The target is the cell division protein ZapA from Brachyspira: MDDITIVEVNIYGRMLSIKSPESNAEYLKEVAEFVNESMNDIAEHYGPNYPRDTIAILACLNIADLLKREIANNKAGKDTLLALKESIASRSNELIRLIDETKETKESKEANKEN

The starting binder is a 126-residue nanobody: QVQLVESGGGLVQAGGSLRLSCAVSGRTDSDDYLGWFRQAPGKEREFVATIRVGSGSTLYADSVKGRFTISRDTAKNMVFLQMNSLKIEDTALYYCAVLPPDIIADLNDYRSYVYWGQGTQVTVSS

Co-folded model of the target and the binder:
Amino acid sequence: MDDITIVEVNIYGRMLSIKSPESNAEYLKEVAEFVNESMNDIAEHYGPNYPRDTIAILACLNIADLLKREIANNKAGKDTLLALKESIASRSNELIRLIDETKETKESKEANKEN
Amino acid sequence: QVQLVESGGGLVQAGGSLRLSCAVSGRTDSDDYLGWFRQAPGKEREFVATIRVGSGSTLYADSVKGRFTISRDTAKNMVFLQMNSLKIEDTALYYCAVLPPDIIADLNDYRSYVYWGQGTQVTVSS
């Protein structure tokens, strides 16, 4: 979907017109509402008399903190999954070895019995 | 070139009504916004309301919601501001303005608007 549409949002009292691909329009509204909520939360903590630009900077810091934590969590999860994959592969190879050894012992035993 | 001429201002008692008109000459696009701003002496221009030409979508300042209504007549290339339940605080010089938006435009910031009329005075008395 490449068509461009206009999304109108209200972020902490700022009314913005944003040109966006139509396929991203609903997502953009969700992102704008998240920013709006973040700024309002800060206004509750520090008082509504804080300058708007200061509230915006603090919202950016909070959002950046959330982002960096999610990136770190995703890396840790990928590292854990890789370690688990390697463990499963190692255990699978050991089981194959044990099956092959049992098979050889059984075949040798049967060959000796006939002779 | 876009030119804007406001009319309909005057003296009205608190609680009364006025209707402002803005004649727009020149070409506007469906994505353009037609806005009303006001300026009291010693203050910056304050956003009142805006309407998108194509969609008719409207946005209002919190201070005027429920009392003011913006509308447009695309055939006559006019924008209107119906002002009801007027308060002394509504006293100001009212301007009509046009915003042809870029990728992002701040609709309630007067510095985003490119073409301006000369203004029409609204005075609300007690």
């Amino acid at each position: 979907m490449d068509d461009i549409t206009i999304v109108e949002v209200n972020i902490y009292g700022r009314m913005l017109s944003i040109k966006s691909p139509e396929s991203n329009a609903e997502y953009l509204k969700e992102v704008a509402e998240f920013v709006n909520e973040s700024m309002n939360d800060i206004a509750e903590h520090y008082g509504p008399n804080y300058p708007r630009d200061t509230i915006a900077i603090l919202a950016c810091l909070n959002i950046a903190d959330l982002l960096k934590r999610e990136i770190a969590n995703n890396k840790a999860g990928k590292d854990t999954l890789l370690a688990l994959k390697e463990s499963i592969a190692s255990r699978s190879n050991e089981l194959i070895r044990l099956i092959d050894e049992t098979k050889e012992t059984k075949e040798s035993k049967e060959a000796n019995k006939e002779n | 070139q876009v030119q804007l001429v406001e009319s309909g201002g005057g003296l009205v008692q608190a609680g009364g009504s006025l209707r402002l008109s803005c004649a727009v000459s020149g070409r506007t696009d469906s994505d353009d916004y037609l806005g009303w701003f006001r300026q009291a002496p010693g203050k910056e221009r304050e956003f009142v309301a805006t309407i998108r030409v194509g969609s008719g979508s409207t946005l209002y300042a919190d201070s005027v919601k429920g009392r003011f209504t913006i509308s447009r007549d695309t055939a006559k290339n006019m924008v209107f501001l119906q002002m009801n339940s007027l308060k002394i605080e509504d006293t100001a010089l009212y301007y009509c303005a046009v915003l042809p938006p870029d990728i992002i435009a701040d609709l309630n910031d007067y510095r985003s608007y490119v073409y301006w009329g000369q203004g029409t005075q609204v005075t609300v008395s007690s």

The site lies mostly on target strands, at I6, E8, I11 and R14 to K19, with G13 in a loop. The binder's CDR3 pairs backbone to backbone with target M15, S17 and K19, while CDR1 and CDR2 meet target I6, E8, M15 and S17. Numbering runs sequentially along each chain, without an antibody scheme. Every structure and outcome here is computed, not measured. Each trial changes the current lead, which at first is the starting binder.

Assuming the P101G and I103W variant were built, would it beat the current lead at binding the target?

Prediction: Probably not; it would fall short. In CDR3, P101 grazes target K19 and I103 hydrogen-bonds to it through the backbone. The variant cannot be placed reliably. Glycine may loosen the loop, or tryptophan crowd it, but the paired changes cannot be separated.

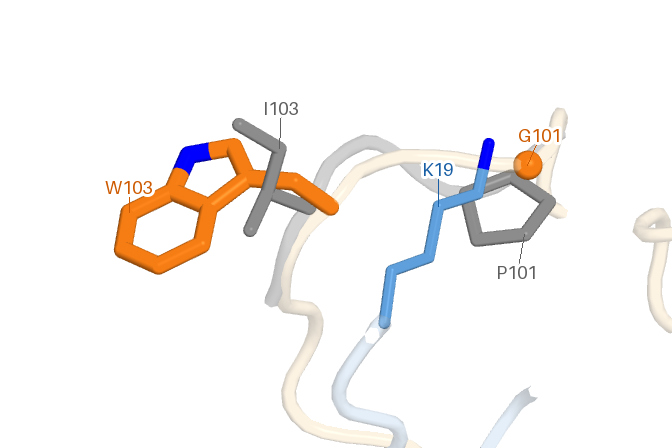
P101G and I103W near target K19, with old side chains gray, new ones orange and target residues blue. These views use one predicted model apiece and draw its polar contacts as dashes; the discussion ignores those that don't recur across predictions.

True or false: with Y33W, the binder no longer binds the target as well as the current lead.

Prediction: True, it binds less well. Y33 in CDR1 lies against target E8 and S17 and hydrogen-bonds to both. With tryptophan, the binding position becomes uncertain. A larger ring without the hydroxyl probably cannot serve these polar partners.

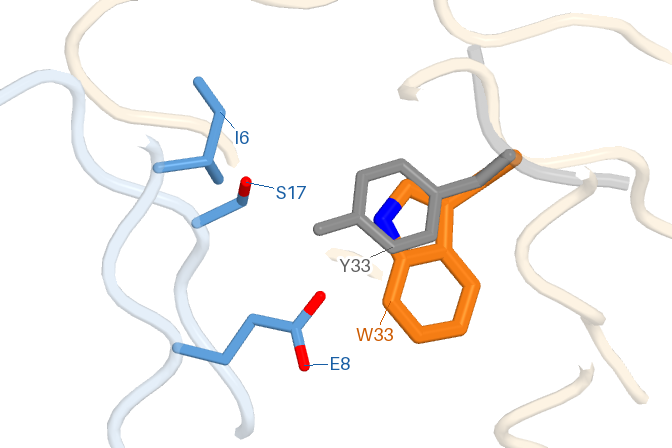
Y33W beside target I6, E8 and S17.

What is your call on L107D: keep, cut, or indifferent?

Prediction: Cut; binding worsens. L107 in CDR3 pairs its backbone with target M15 and rests against M15, L16 and S17. The aspartate variant has no dependable placement, plausibly because a charge is costly on this largely nonpolar patch.

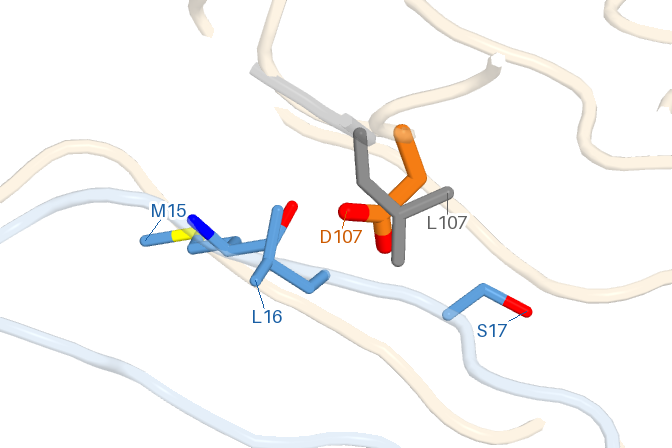
L107D, laid onto the earlier design's pose, with target M15, L16 and S17.

Weaker or stronger: the binder with P101L and N108Q?

Prediction: Stronger. Where proline only grazes target K19, leucine covers target I6, S17 and K19 and makes a backbone hydrogen bond to K19. Binder D31 gains a salt bridge to that lysine, though Y33 stops leaning on target E8. Further along CDR3, glutamine gives up N108's hydrogen bonds to the backbone of target G13 and M15. The contacts point toward leucine, but neither change is tested alone. Both enter the current lead.

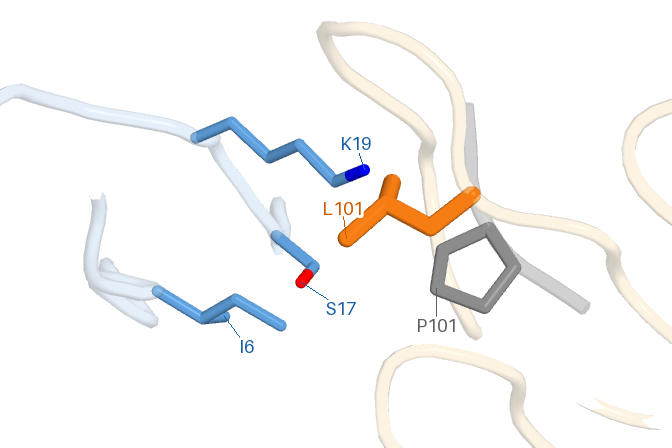
P101L with target I6, S17 and K19.

Do I103W and L107V impair binding to the target?

Prediction: Yes, binding is impaired. W103 keeps the backbone bond to target K19. The shorter V107, however, loses leucine's backbone bond to target M15 and only brushes M15 and S17. Weaker strand pairing could explain the result, though tryptophan may contribute.

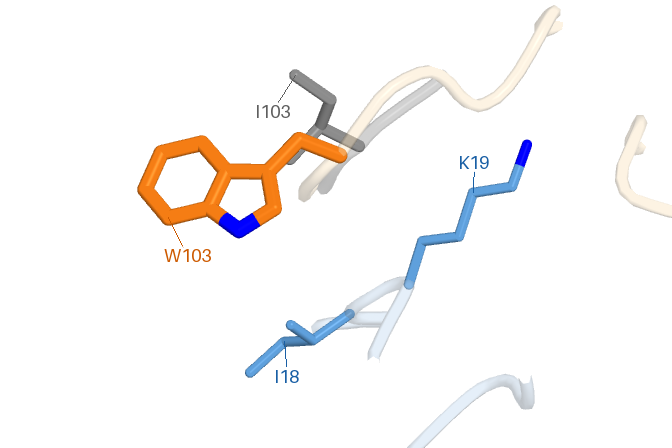
I103W beside target I18 and K19.

Would a variant with Y33R and L101Q outdo the current lead?

Prediction: Probably not; it would fall far short. Y33 hydrogen-bonds to target E8 and S17, and L101 covers target I6, S17 and K19. The variant finds no convincing position. Arginine might seem a natural partner for E8, but the pair removes an aromatic ring and a hydrophobic side chain together, and either loss could matter.

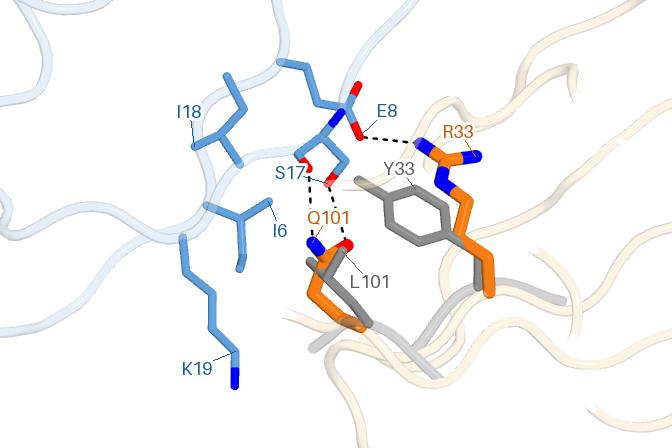
Y33R and L101Q with target I6, E8, S17, I18 and K19.

True or false: D31Y with Q108F leaves the binder weaker than the current lead.

Prediction: False; it binds about as well. In CDR1, tyrosine abandons D31's contact with target I6 and salt bridge to target K19. F108 settles against target M15, which glutamine only skims. Binder D32 now meets target I6, Y33 leans on target E8, and R52 forms a salt bridge with E8, so gains may offset losses. Neither change is kept.

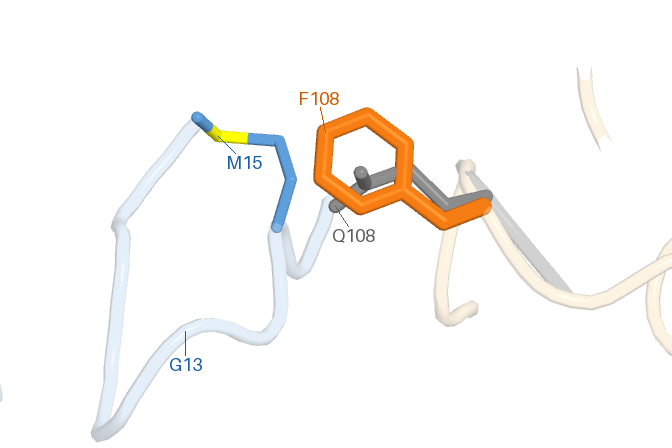
Q108F with target G13 and M15, the old binder laid onto the new pose.

Keep, cut, or indifferent: I103E?

Prediction: Keep; binding improves. Both isoleucine and glutamate make the same backbone bond to target K19, so the contacts do not explain the gain. A negative charge near that lysine may help, although no new salt bridge appears. E103 joins the current lead.

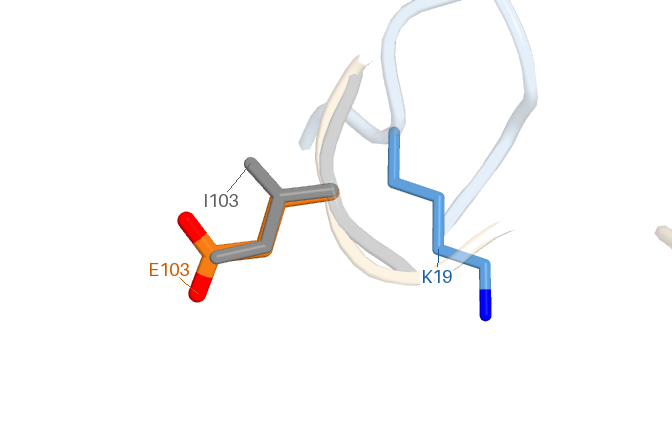
I103E beside target K19.

Is the binder weaker or stronger with D31Y alone?

Prediction: Neither. Tyrosine again makes no lasting contact, giving up aspartate's hold on target I6 and K19, while binder R52 again gains a salt bridge to target E8. One ion pair may stand in for the other, which suggests D31 is dispensable. The current lead keeps aspartate.

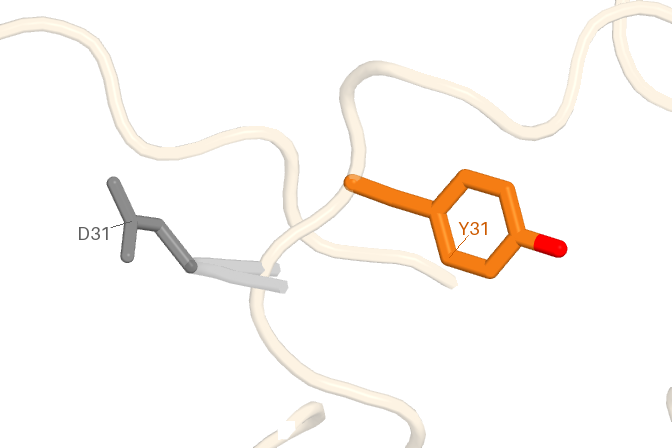
D31Y, the old binder laid onto the new pose, with no target residue close enough to draw.

Do Y33Q and D102F hurt binding to the target?

Prediction: Yes, severely. D102 in CDR3 has only a glancing contact with target K19, whereas Y33 bonds to target E8 and S17. The variant's placement is unreliable. Glutamine can hydrogen-bond but lacks tyrosine's rigid ring, making it the likelier cause, though D102F is not cleared.

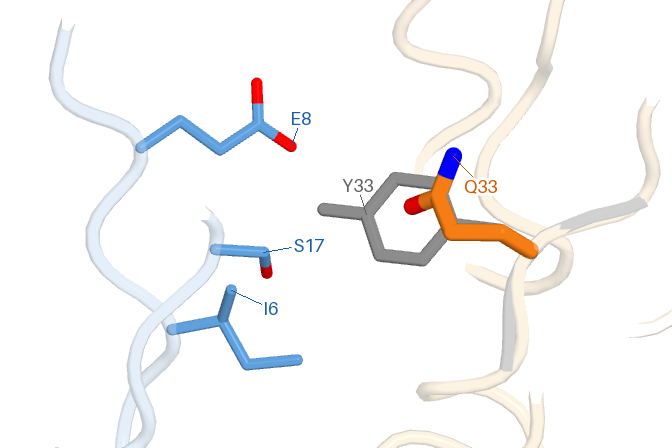
Y33Q, laid onto the earlier design's pose, with target I6, E8 and S17.

If the R52M variant were made, would it beat the current lead?

Prediction: Probably not; they would be even. R52 in CDR2 rests on target I6, and methionine does the same. Here a long, flexible side chain seems to matter more than its charge. Arginine stays.

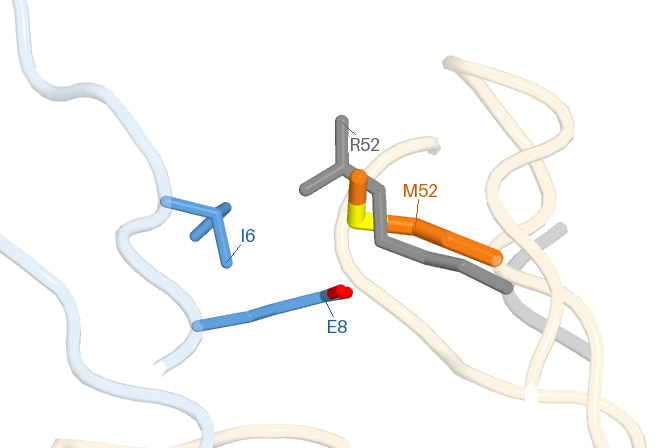
R52M with target I6 and E8.

True or false: with L101K, the binder falls behind the current lead.

Prediction: True, it binds less well. Lysine keeps none of leucine's contacts with target I6, S17 and K19. Binder D31 also loses its salt bridge to K19, and Y33 its hydrogen bond to target S17. A new salt bridge from E103 to K19, and Y33 leaning on target E8, do not make up for this. A positive charge probably sits poorly between a hydrophobic residue and another lysine.

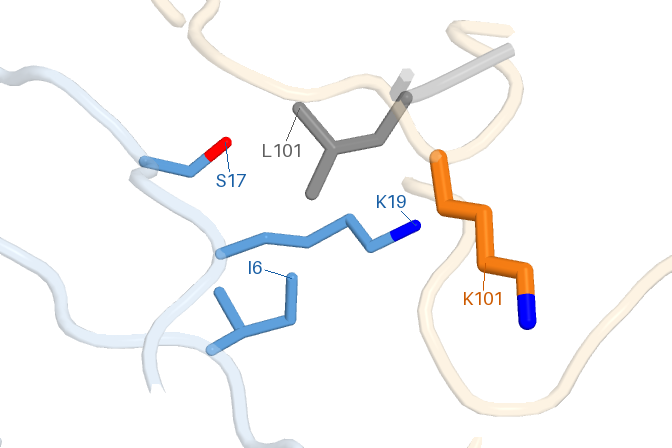
L101K with target I6, S17 and K19.

Your call on L107Y: keep, cut, or indifferent?

Prediction: Cut; binding worsens sharply. Leucine pairs with the backbone of target M15 and lies against target S17, while the tyrosine variant cannot be placed with any certainty. The ring may be too bulky for the strands to stay paired. Taken with aspartate and valine, this suggests a position selective for both size and chemistry.

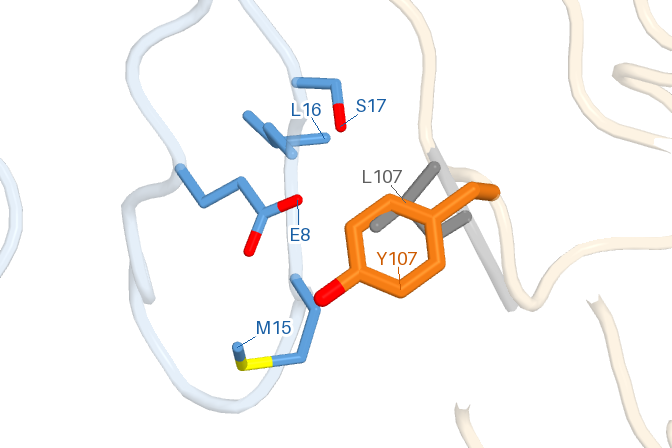
L107Y with target E8, M15, L16 and S17.

Weaker or stronger: the binder carrying D31Q and Y33N?

Prediction: Much weaker. Q31 still touches target I6 and K19 but cannot form the salt bridge, and binder D102 gains a backbone bond to K19. The short N33 loses tyrosine's bonds to target E8 and S17 and holds nothing consistently. Since position 31 tolerates losing its charge in D31Y, Y33N is the stronger suspect.

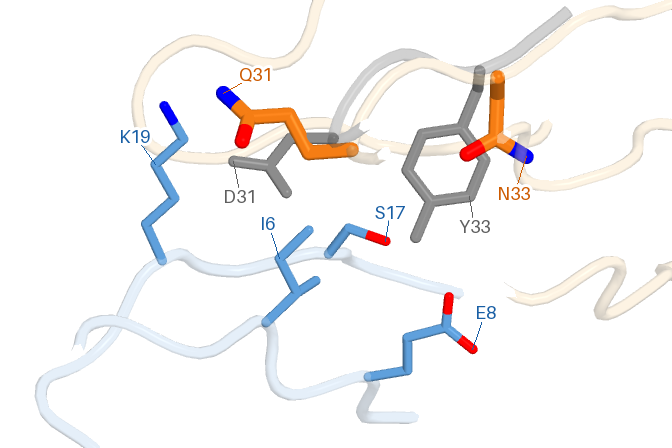
D31Q and Y33N with target I6, E8, S17 and K19.

Is binding impaired by S57A and L101F?

Prediction: Yes, greatly. S57 in CDR2 lightly touches target E8, and L101 fits against target I6, S17 and K19. No trustworthy arrangement emerges for the variant. Phenylalanine is hydrophobic but may be the wrong shape, while alanine removes a hydroxyl near E8; the effects cannot be told apart.

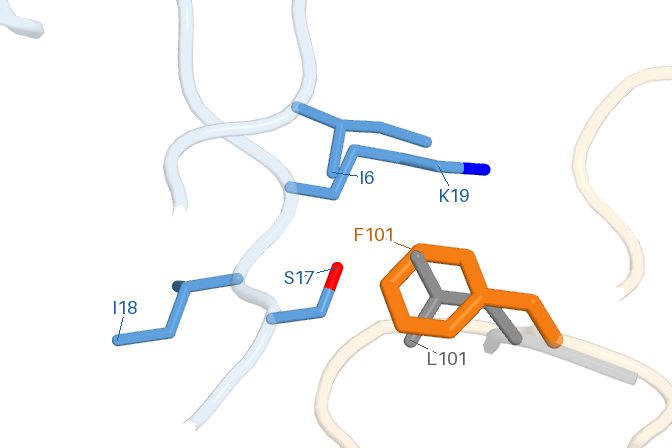
L101F with target I6, S17, I18 and K19.

Assuming the D106W variant were built, would it bind better than the current lead?

Prediction: Most likely, yes. D106 in CDR3 forms a salt bridge with target R14 and touches target L16. Tryptophan trades that bridge for broad contact with target I11, R14, M15 and L16. Binder I104 also reaches L16, and Q108 closes onto R14 and M15. Covering this largely hydrophobic surface appears to be worth more than the ion pair. W106 is carried forward.

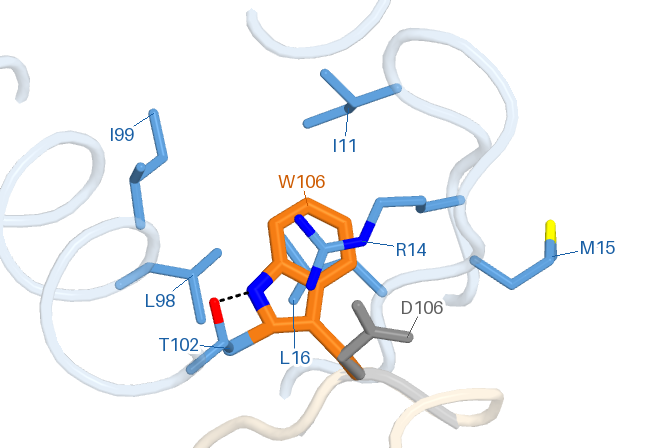
D106W with target I11, R14, M15 and L16, the old binder laid onto the new pose.

True or false: with R52I, the binder no longer matches the current lead.

Prediction: True, it binds far less well. Isoleucine loses arginine's contact with target I6 and merely skims target E8. Binder S57 loses its hydrogen bond to E8, and W106 its contact with target I11. Since methionine is tolerated in an earlier lead, the trouble is probably the shorter, branched shape rather than the missing charge.

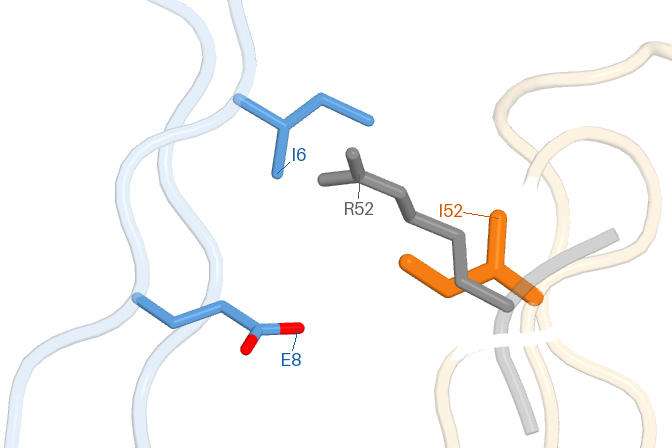
R52I with target I6 and E8.

Keep, cut, or indifferent: W106F?

Prediction: Cut; binding worsens. Phenylalanine still meets target R14 and L16 but not I11 or M15. Binder Q108 gains a hydrogen bond to the backbone of target G13 while slipping off R14. The smaller ring apparently covers too little of the patch.

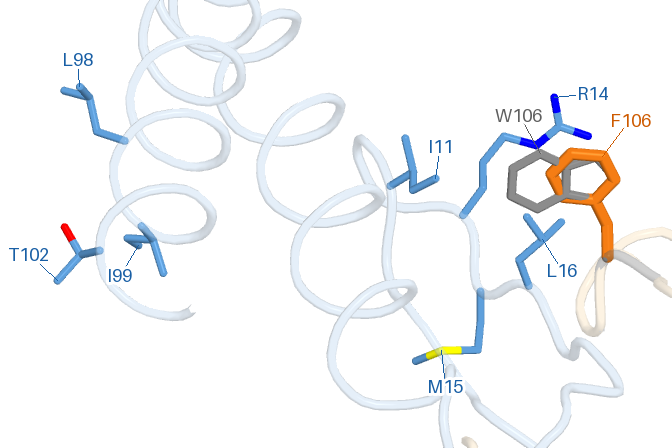
W106F with target I11, R14, M15 and L16.

The best design overall carries P101L, I103E, D106W and N108Q, and is predicted to bind far better than the starting binder: QVQLVESGGGLVQAGGSLRLSCAVSGRTDSDDYLGWFRQAPGKEREFVATIRVGSGSTLYADSVKGRFTISRDTAKNMVFLQMNSLKIEDTALYYCAVLPLDEIAWLQDYRSYVYWGQGTQVTVSS

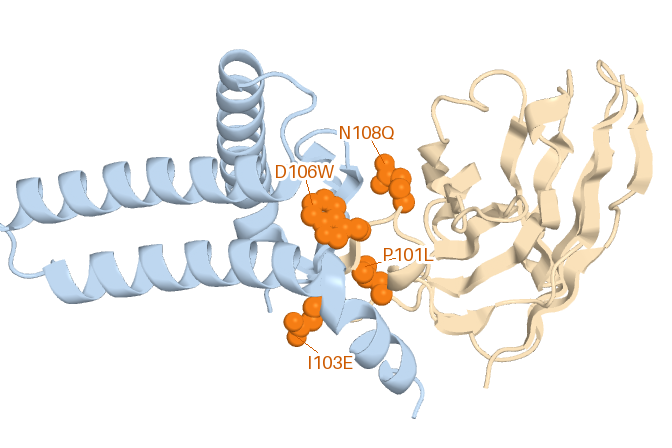
The final complex, target pale blue and binder pale orange, with side chains that differ from the start as orange spheres.

The predictions favor a CDR3 that stays paired with the target strand, through backbone bonds from binder 103, 105 and 107 to target K19, S17 and M15. Along it, they favor leucine at 101 over target I6, S17 and K19, glutamate at 103 near K19, tryptophan at 106 across target I11 and R14 to L16, and leucine at 107. Outside CDR3, they favor tyrosine at 33 for target E8 and S17, and a long, unbranched side chain at 52 against target I6. Position 31, and perhaps 108, appears more forgiving.

They argue against lysine at 101, a smaller ring at 106, charge or bulk at 107, and isoleucine at 52. Every variant replacing Y33 is also predicted to bind worse, though only tryptophan is tried alone. Salt bridges seem exchangeable on this target, while strand pairing and well-fitted side chains appear to carry the modelled interface.